Q: What is the target?

A: It is the flagellar assembly protein FliH from Pseudomonadota, or possibly one domain of it.

Q: Here is the target sequence: MTSSKPRSTGNDARGSVHSRFIPREELDSFAAWTPGTLAGGPPKQTAVQRAAPPTPPEEPRPDMAALLAEQVRVARQGGYQDGYRDGLAALEAFKQSYASQLTAQIGALIGSLDTELAGLQQDMARTLAVTAAQLARQVVRSELATRPELVATVAQEALDTLLLSARHITLRVHPDDHALVAQGAADVLAARGGRLIADAAMSRGGCRVESDIGVIDATLETLWQRAAASLGCDLAWTADAPAAEEDAGA

The starting design is a 64-residue minibinder: DSLVERLRNLIEDRKPFFVENPYFREAFLLALKLIYDQYSPYASPEERKEFKELIDEFEKEFYQ

Structure prediction before any mutation:
Amino acid sequence: MTSSKPRSTGNDARGSVHSRFIPREELDSFAAWTPGTLAGGPPKQTAVQRAAPPTPPEEPRPDMAALLAEQVRVARQGGYQDGYRDGLAALEAFKQSYASQLTAQIGALIGSLDTELAGLQQDMARTLAVTAAQLARQVVRSELATRPELVATVAQEALDTLLLSARHITLRVHPDDHALVAQGAADVLAARGGRLIADAAMSRGGCRVESDIGVIDATLETLWQRAAASLGCDLAWTADAPAAEEDAGA
Amino acid sequence: DSLVERLRNLIEDRKPFFVENPYFREAFLLALKLIYDQYSPYASPEERKEFKELIDEFEKEFYQ
Repeated sequence: MTSSKPRSTGNDARGSVHSRFIPREELDSFAAWTPGTLAGGPPKQTAVQRAAPPTPPEEPRPDMAALLAEQVRVARQGGYQDGYRDGLAALEAFKQSYASQLTAQIGALIGSLDTELAGLQQDMARTLAVTAAQLARQVVRSELATRPELVATVAQEALDTLLLSARHITLRVHPDDHALVAQGAADVLAARGGRLIADAAMSRGGCRVESDIGVIDATLETLWQRAAASLGCDLAWTADAPAAEEDAGA
Repeated sequence: DSLVERLRNLIEDRKPFFVENPYFREAFLLALKLIYDQYSPYASPEERKEFKELIDEFEKEFYQ
């Protein structure tokens, strides 16, 4: 829907005018269709008779001259009908080509519209997922900021998930969460022989359990990635407010 | 007030908005499911059950 369209130009005139043996008839063609365009009664007898007329034999009398005149008349009429038929065939081929061209242009337009609608539907689905992810992240972020002691709950769950045979257990948390986890998960840490380590690379509100048999990653980033994967969303968790302009592409 | 209860109150307070805005309603339902998955490790079994009921109630209220 834009008038900013380019150019020009060219799209009109040219190609056609002279290319057809019948210049300018493009539109006038409809009206000034010459000869016989419409003569809805175009003779059909074409082709049939293009045979070169035999030279009339020498005829003795007026009969010979009459026969010759008849042969000339027949040949002339045959030539006219052949030309007329060829002209009608050319006109029909032109009409067919023009109709086919118009049909193709309409089909291309419809196909382009279908493509744009499908793209819009896909963009709306992506925006829906991003909006949902942003709402969910904000709600969870607010809850964890209001109740930072909840980090001890996730630490207990991670330690309880670890197989009882696991050994050399290390629990990593953000330094600001260290006291909260040390107090809130003290019993489980003692029961499992776990060591609590402050790690500034951790985001607040999450933890990571390492042991001889494996790692349980209960970081906010991983928990978020698992939750978002069910939506096909790759929005990463960040501890800070989202970069609003980063959404421009979604 | 628990998280579930605050969300339930928000939904009740804005019920006409959810009825009138199907796109945002879809986004909010998906957000509830994301919150459930993300928050579950921090929630008690009772809280998880209440949250799942909230999601089911939202679906019944706006999608039947």

Where does it sit?

A: The site is largely helical and nonpolar, formed mainly by target residues between M124 and E157 and between L220 and C233. The binder lays helix 2 along it, with further contacts from helices 1 and 3. Positions up to 64 named here are the binder's, and higher ones are the target's. All structures are modelled, so every binding effect is a prediction, not a measurement.

Q: The first trial makes Q38→A and P41→F. How would you characterise the effect on binding?

A: Unfavourable: predicted binding suffers. In helix 2, Q38 lies against target V140, L223 and W224 and hydrogen-bonds to the W224 backbone, whereas alanine only grazes V140. F41 keeps proline's contact with L223 but loses V154. Lost packing may outweigh a new salt bridge from binder E47 to target R147, though neither change is isolated. The starting design remains the incumbent, the best so far.

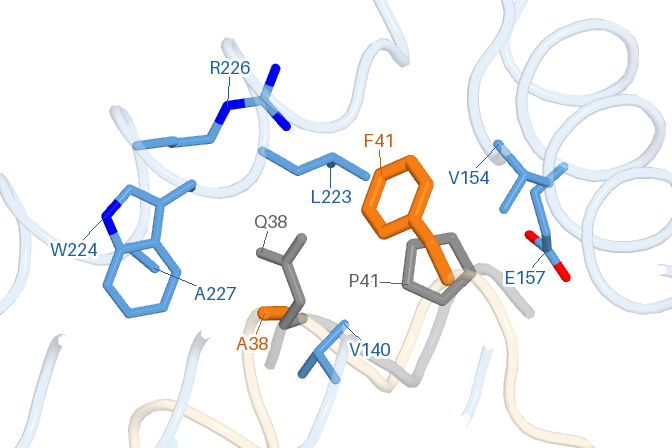
Q38→A and P41→F near target V140, V154, L223 and W224, with old side chains gray, new ones orange and target residues blue. Each close-up shows one of several predicted models, with close polar atoms joined by dashes; the text goes by what most predictions agree on, which may be fewer bonds.

Q: Is L34→I with R48→M better, worse or the same as the incumbent?

A: Worse, by prediction. L34 in helix 2 nestles among target A132, A133, A136 and L231, while R48 in helix 3 forms a salt bridge with E157. Methionine cannot supply that charge, but the variant has no reliable placement, so the cause is uncertain.

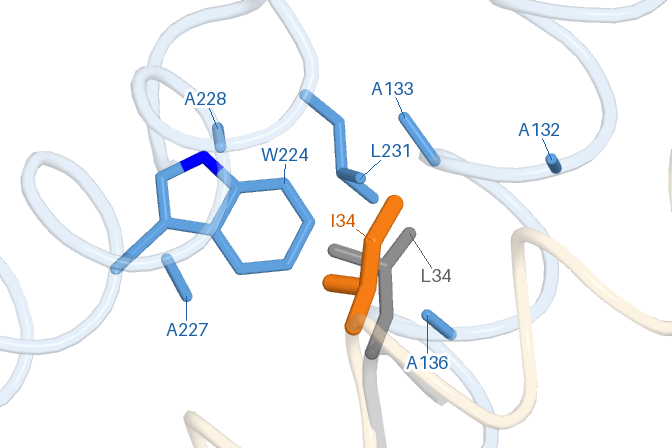
L34→I beside target A132, A133, A136 and L231.

Q: Does L34→Y with P41→S hurt or help?

A: It hurts predicted binding badly. Tyrosine may be too large for the alanine-lined space around L34, and serine gives up the proline ring that meets target V154 and L223. No dependable bound structure emerges to check either idea.

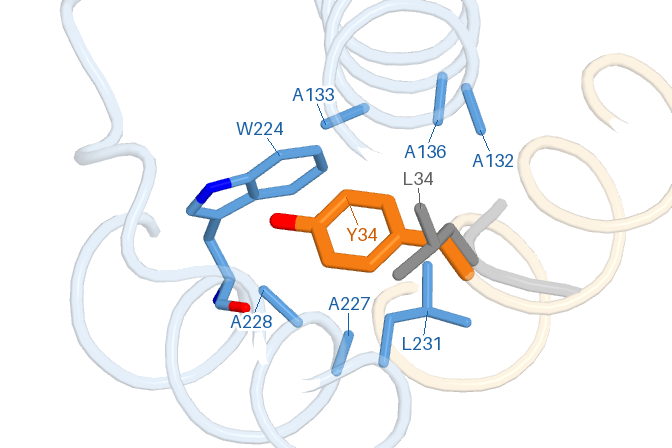
L34→Y overlaid on the earlier design's pose, near target A132, A136 and L231.

Q: Would L34→I alone bind more weakly or more strongly?

A: More weakly, the prediction says. Isoleucine keeps leucine's target neighbours and even adds A227, so the contacts do not explain the loss. Its branch next to the backbone may suit this helical position less well.

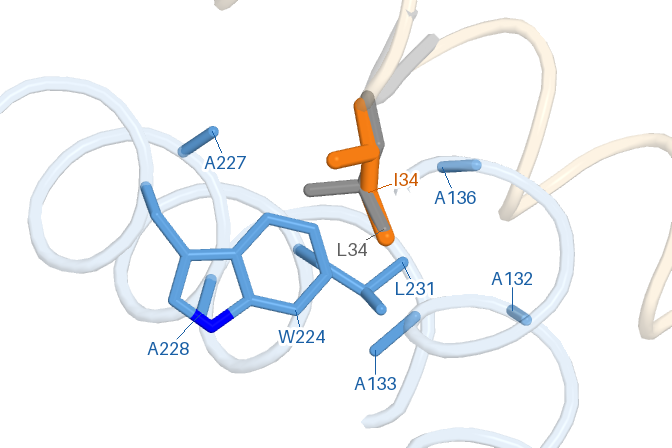
L34→I among target A132, A133, A136, A227 and L231.

Q: What is the effect of F24→Y with D37→N?

A: Very favourable: predicted binding improves greatly, and both helix 2 changes enter the incumbent. D37 simply rests against target A227, while N37 also hydrogen-bonds to that residue's backbone and to S230. An amide can donate hydrogen bonds, which a charged aspartate cannot. Y24 has no lasting target contact, and binder F28 now meets L135 in place of F24. The new bonds are a plausible cause, but the two changes share the credit.

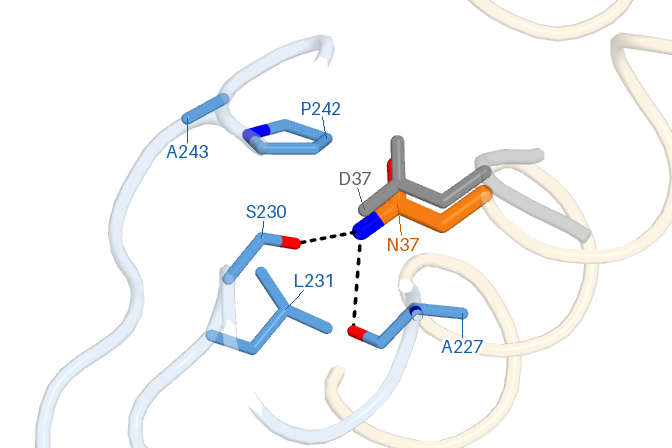
D37→N beside target A227, S230 and L231.

Q: Is R14→E better, worse or the same?

A: Worse, as modelled. Neither residue at this helix 1 position holds a contact with the target, although binder F28 loses its contact with L135. The charge reversal may act indirectly, and the contacts do not show how.

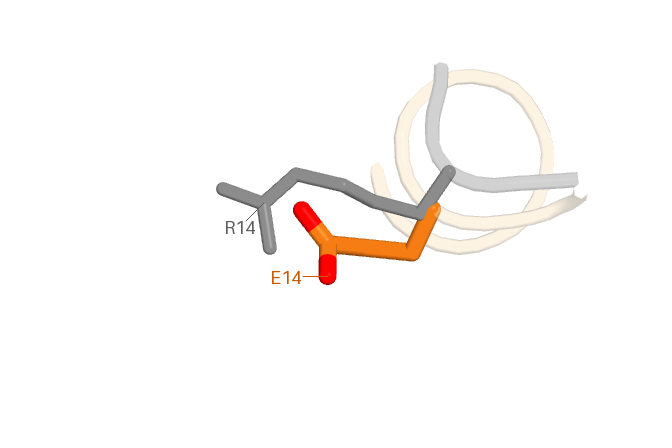
R14→E, with no target residue near enough to draw.

Q: Say whether I35→Y hurts or helps.

A: It is predicted to hurt severely. I35 in helix 2 fits against target A136, V139 and V140. The variant cannot be placed with confidence, perhaps because a long aromatic side chain crowds this closely packed patch.

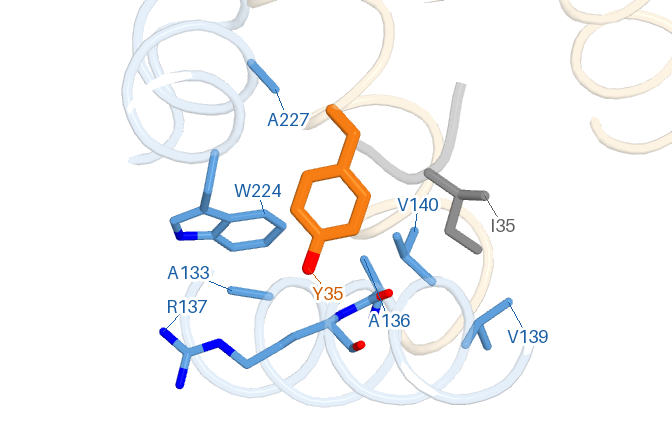
I35→Y overlaid on the earlier pose, near target A136, V139 and V140.

Q: Would E26→D with P41→R bind more weakly or more strongly?

A: Far more weakly, by prediction. Both helix 2 residues make only glancing contact in the incumbent, E26 with target L128 and P41 with T153, V154, E157 and L223. The variant's position is unresolved. Arginine may be too bulky, or aspartate may destabilise the helix, and the trial cannot separate them.

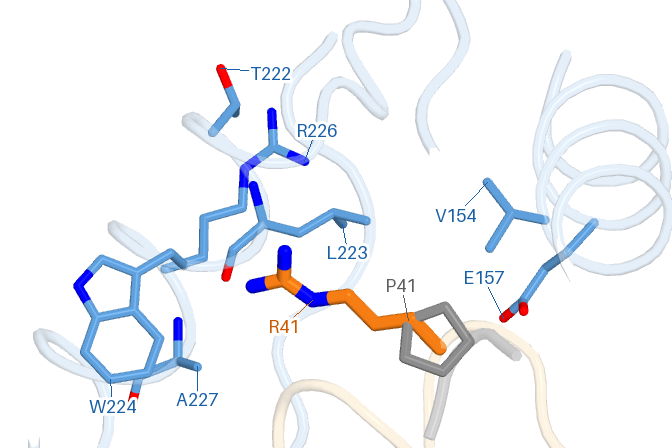
P41→R overlaid on the earlier pose, near target V154, E157 and L223.

Q: Characterise the effect of I35→T.

A: Strongly unfavourable: computed binding suffers greatly, and no trustworthy pose remains. Threonine branches like isoleucine but is smaller and brings a hydroxyl to target A136, V139 and V140. Taken with the tyrosine result, this suggests that the patch needs a nonpolar side chain of moderate size.

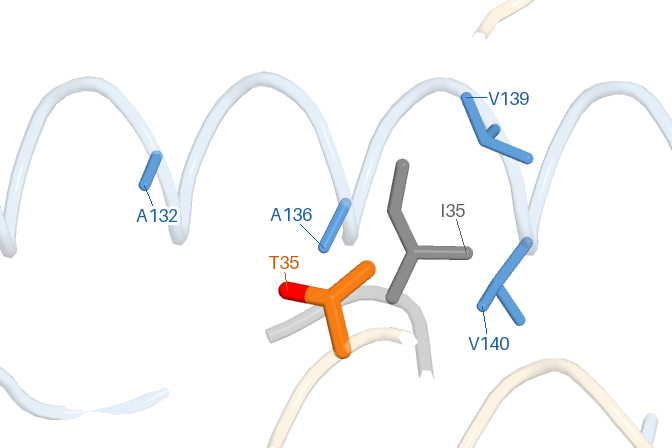
I35→T beside target A132, A136, V139 and V140.

Q: Does L30→K come out better, worse or the same?

A: Far worse in predicted binding. At this helix 2 position, lysine meets target A129 and A132 just as leucine does. With the partners unchanged, the likely cost is chemical: a charge sits beside nonpolar residues that cannot compensate it.

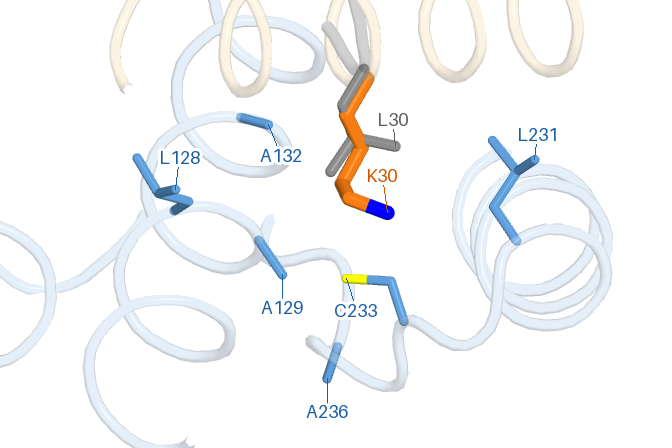
L30→K near target L128, A129, A132 and L231.

Q: Does L3→R hurt or help?

A: It hurts greatly in the prediction. L3 in helix 1 leans on target E143, which already pairs with binder R6. Arginine might seem a natural partner for that glutamate, yet the variant finds no convincing placement. Extra positive charge near R6 and target R147 is one possible reason.

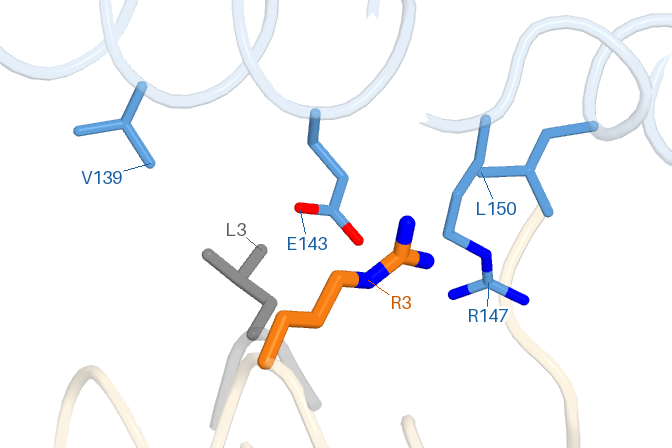
L3→R overlaid on the earlier pose, near target V139, E143 and R147.

Q: Would A27→E weaken or strengthen binding?

A: It is expected to weaken it sharply. A27 in helix 2 sits against target L128. The new contacts are uncertain, but glutamate would probably push a carboxylate into a mostly hydrophobic surface, where shedding its water is costly.

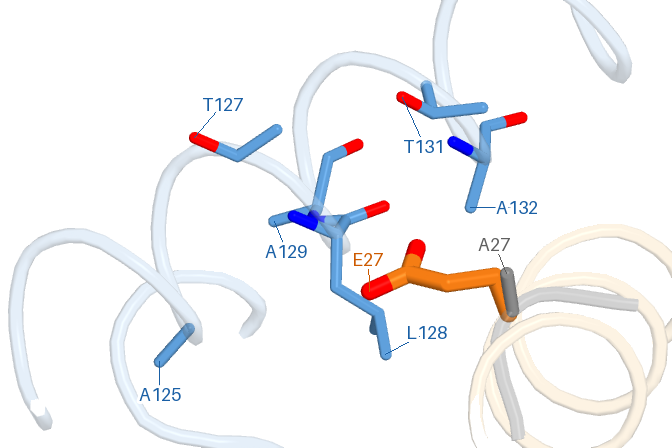
A27→E overlaid on the earlier pose, near target L128, T131 and A132.

Q: How would you characterise Q38→V?

A: Favourable: modelled binding improves, and V38 joins the incumbent. Valine stays against target V140 and W224 but gives up L223 and the hydrogen bond to the W224 backbone. Binder P41 settles against V154, while N37 loses its bond to the A227 backbone. A compact nonpolar group seems to be worth more here than those bonds. The earlier alanine may have been too small, though it came with another change.

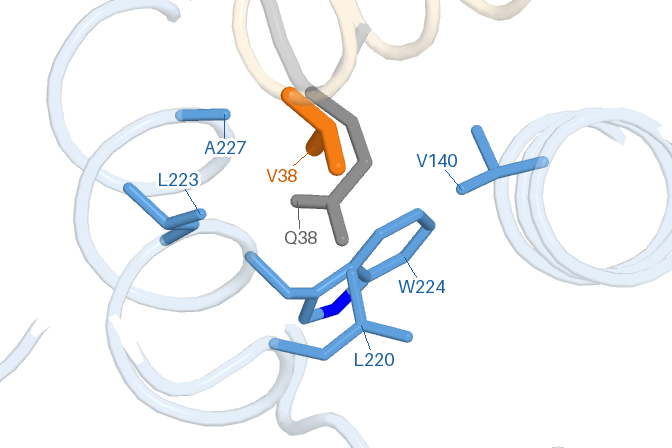
Q38→V among target V140, L223, W224 and A227.

Q: Is L3→M with Y42→H better, worse or the same?

A: Worse, by prediction. M3 keeps target E143 and adds V139. In helix 2, H42 retains tyrosine's contacts with L144, L150 and V154 and its hydrogen bond to the G205 backbone, but loses the packing against G205 and L223. Binder N37 also loses its bond to S230, and E47 comes near the like-charged E143. The smaller, more polar ring may fill the pocket poorly, but either change could be responsible.

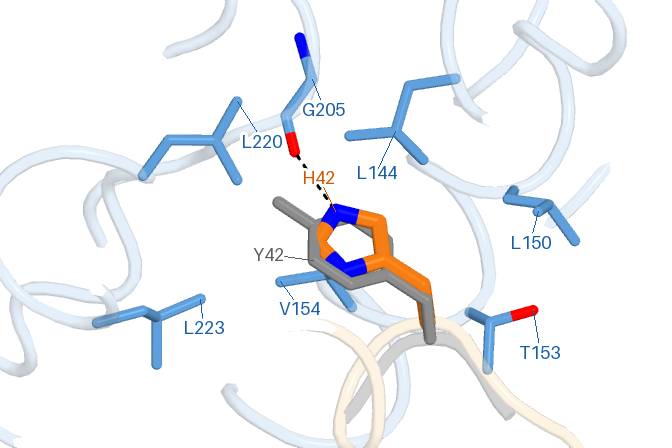
Y42→H among target L144, L150, V154, G205 and L223.

Q: Say whether L30→I hurts or helps.

A: Neither: predicted binding is about the same, so the incumbent keeps L30. Leucine now touches target A129, A132, L231 and C233, while isoleucine keeps only A132, and binder Y23 loses its packing against M124. Set beside the lysine result, this suggests that nonpolar character matters more here than exact shape.

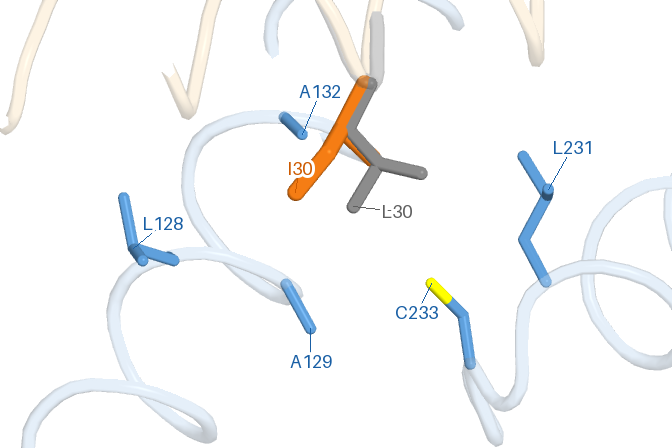
L30→I near target A129, A132, L231 and C233.

Q: Would F28→S with K33→E bind more weakly or more strongly?

A: More weakly, as computed. Both lie in helix 2. Serine loses phenylalanine's contact with target L135, and binder A31 loses it too, while E33 still lies against L231 as lysine does. Uncovering L135 is a plausible cause, but the charge reversal may contribute.

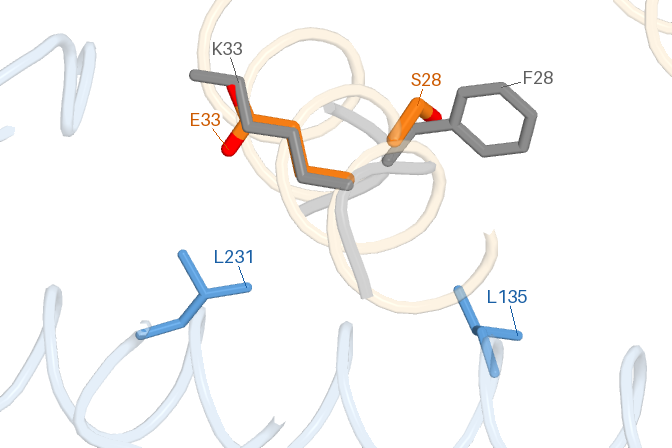
F28→S and K33→E with target L135 and L231.

Q: What effect does A27→M have?

A: A favourable one: predicted binding improves, and M27 is carried forward. Alanine touches only target L128, whereas methionine reaches T131, A132 and L135 instead. Its flexible nonpolar chain probably covers surface that alanine leaves open. Since glutamate fares so poorly here, length alone seems insufficient.

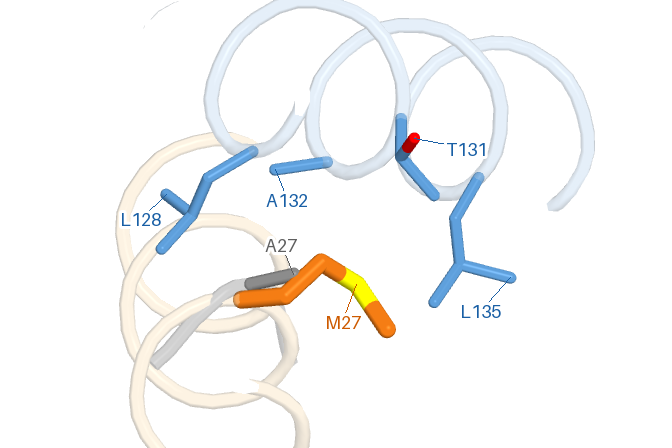
A27→M beside target L128, T131, A132 and L135.

Q: Is L30→R with R48→A better, worse or the same?

A: Far worse, by prediction. In the incumbent, L30 lies among target L128, A129, A132, L231 and C233, and R48 pairs with E157. The variant has no reliable bound arrangement. A charge at position 30 echoes the lysine trial, but alanine also rules out the salt bridge, so the blame cannot be divided.

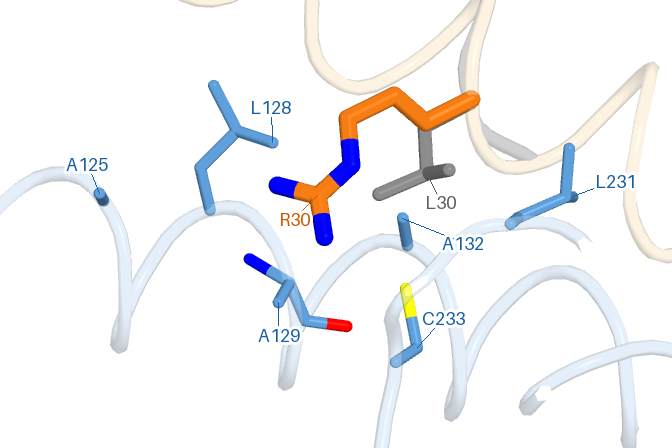
L30→R overlaid on the earlier pose, near target L128, A129, A132 and L231.

Q: Which design is best overall?

A: The one carrying F24→Y, A27→M, D37→N and Q38→V. It is predicted to bind far better than the start, and its interface is modelled with confidence. Its sequence is: DSLVERLRNLIEDRKPFFVENPYYREMFLLALKLIYNVYSPYASPEERKEFKELIDEFEKEFYQ

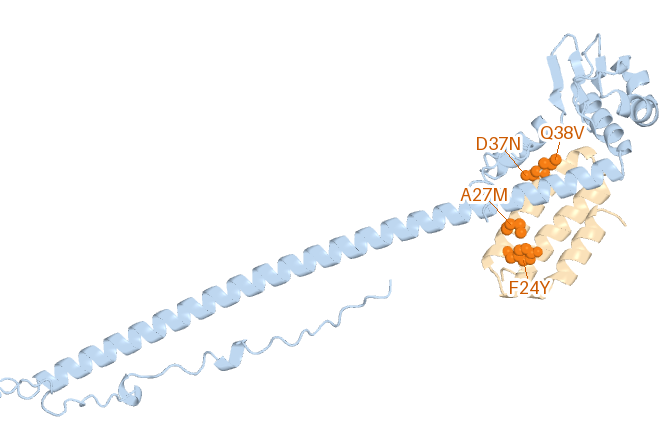
The final complex, with the target pale blue, the binder pale orange and side chains that differ from the start as orange spheres.

Q: What does this target want from a binder?

A: The predictions favour a well-fitted nonpolar face on helix 2. That means methionine at 27 reaching target L135, leucine or isoleucine at 30, leucine at 34 among the target's alanines, isoleucine at 35 against A136 and V139, and a compact valine at 38 against V140 and W224.

They also favour N37 hydrogen-bonding to target S230, F28 covering L135, proline at 41, Y42 in the pocket by G205, and R48 paired with E157, although the evidence for each comes from paired changes. L3 is worth keeping against target E143. Binder R6, Y23, A31 and Y39 make contacts too, but no trial tests them.

The predictions argue against charge at 27 or 30, arginine at 3, tyrosine or threonine at 35, and even the modest swap to isoleucine at 34. Reversing the charge at 14 is also disfavoured, although that residue lies outside the interface.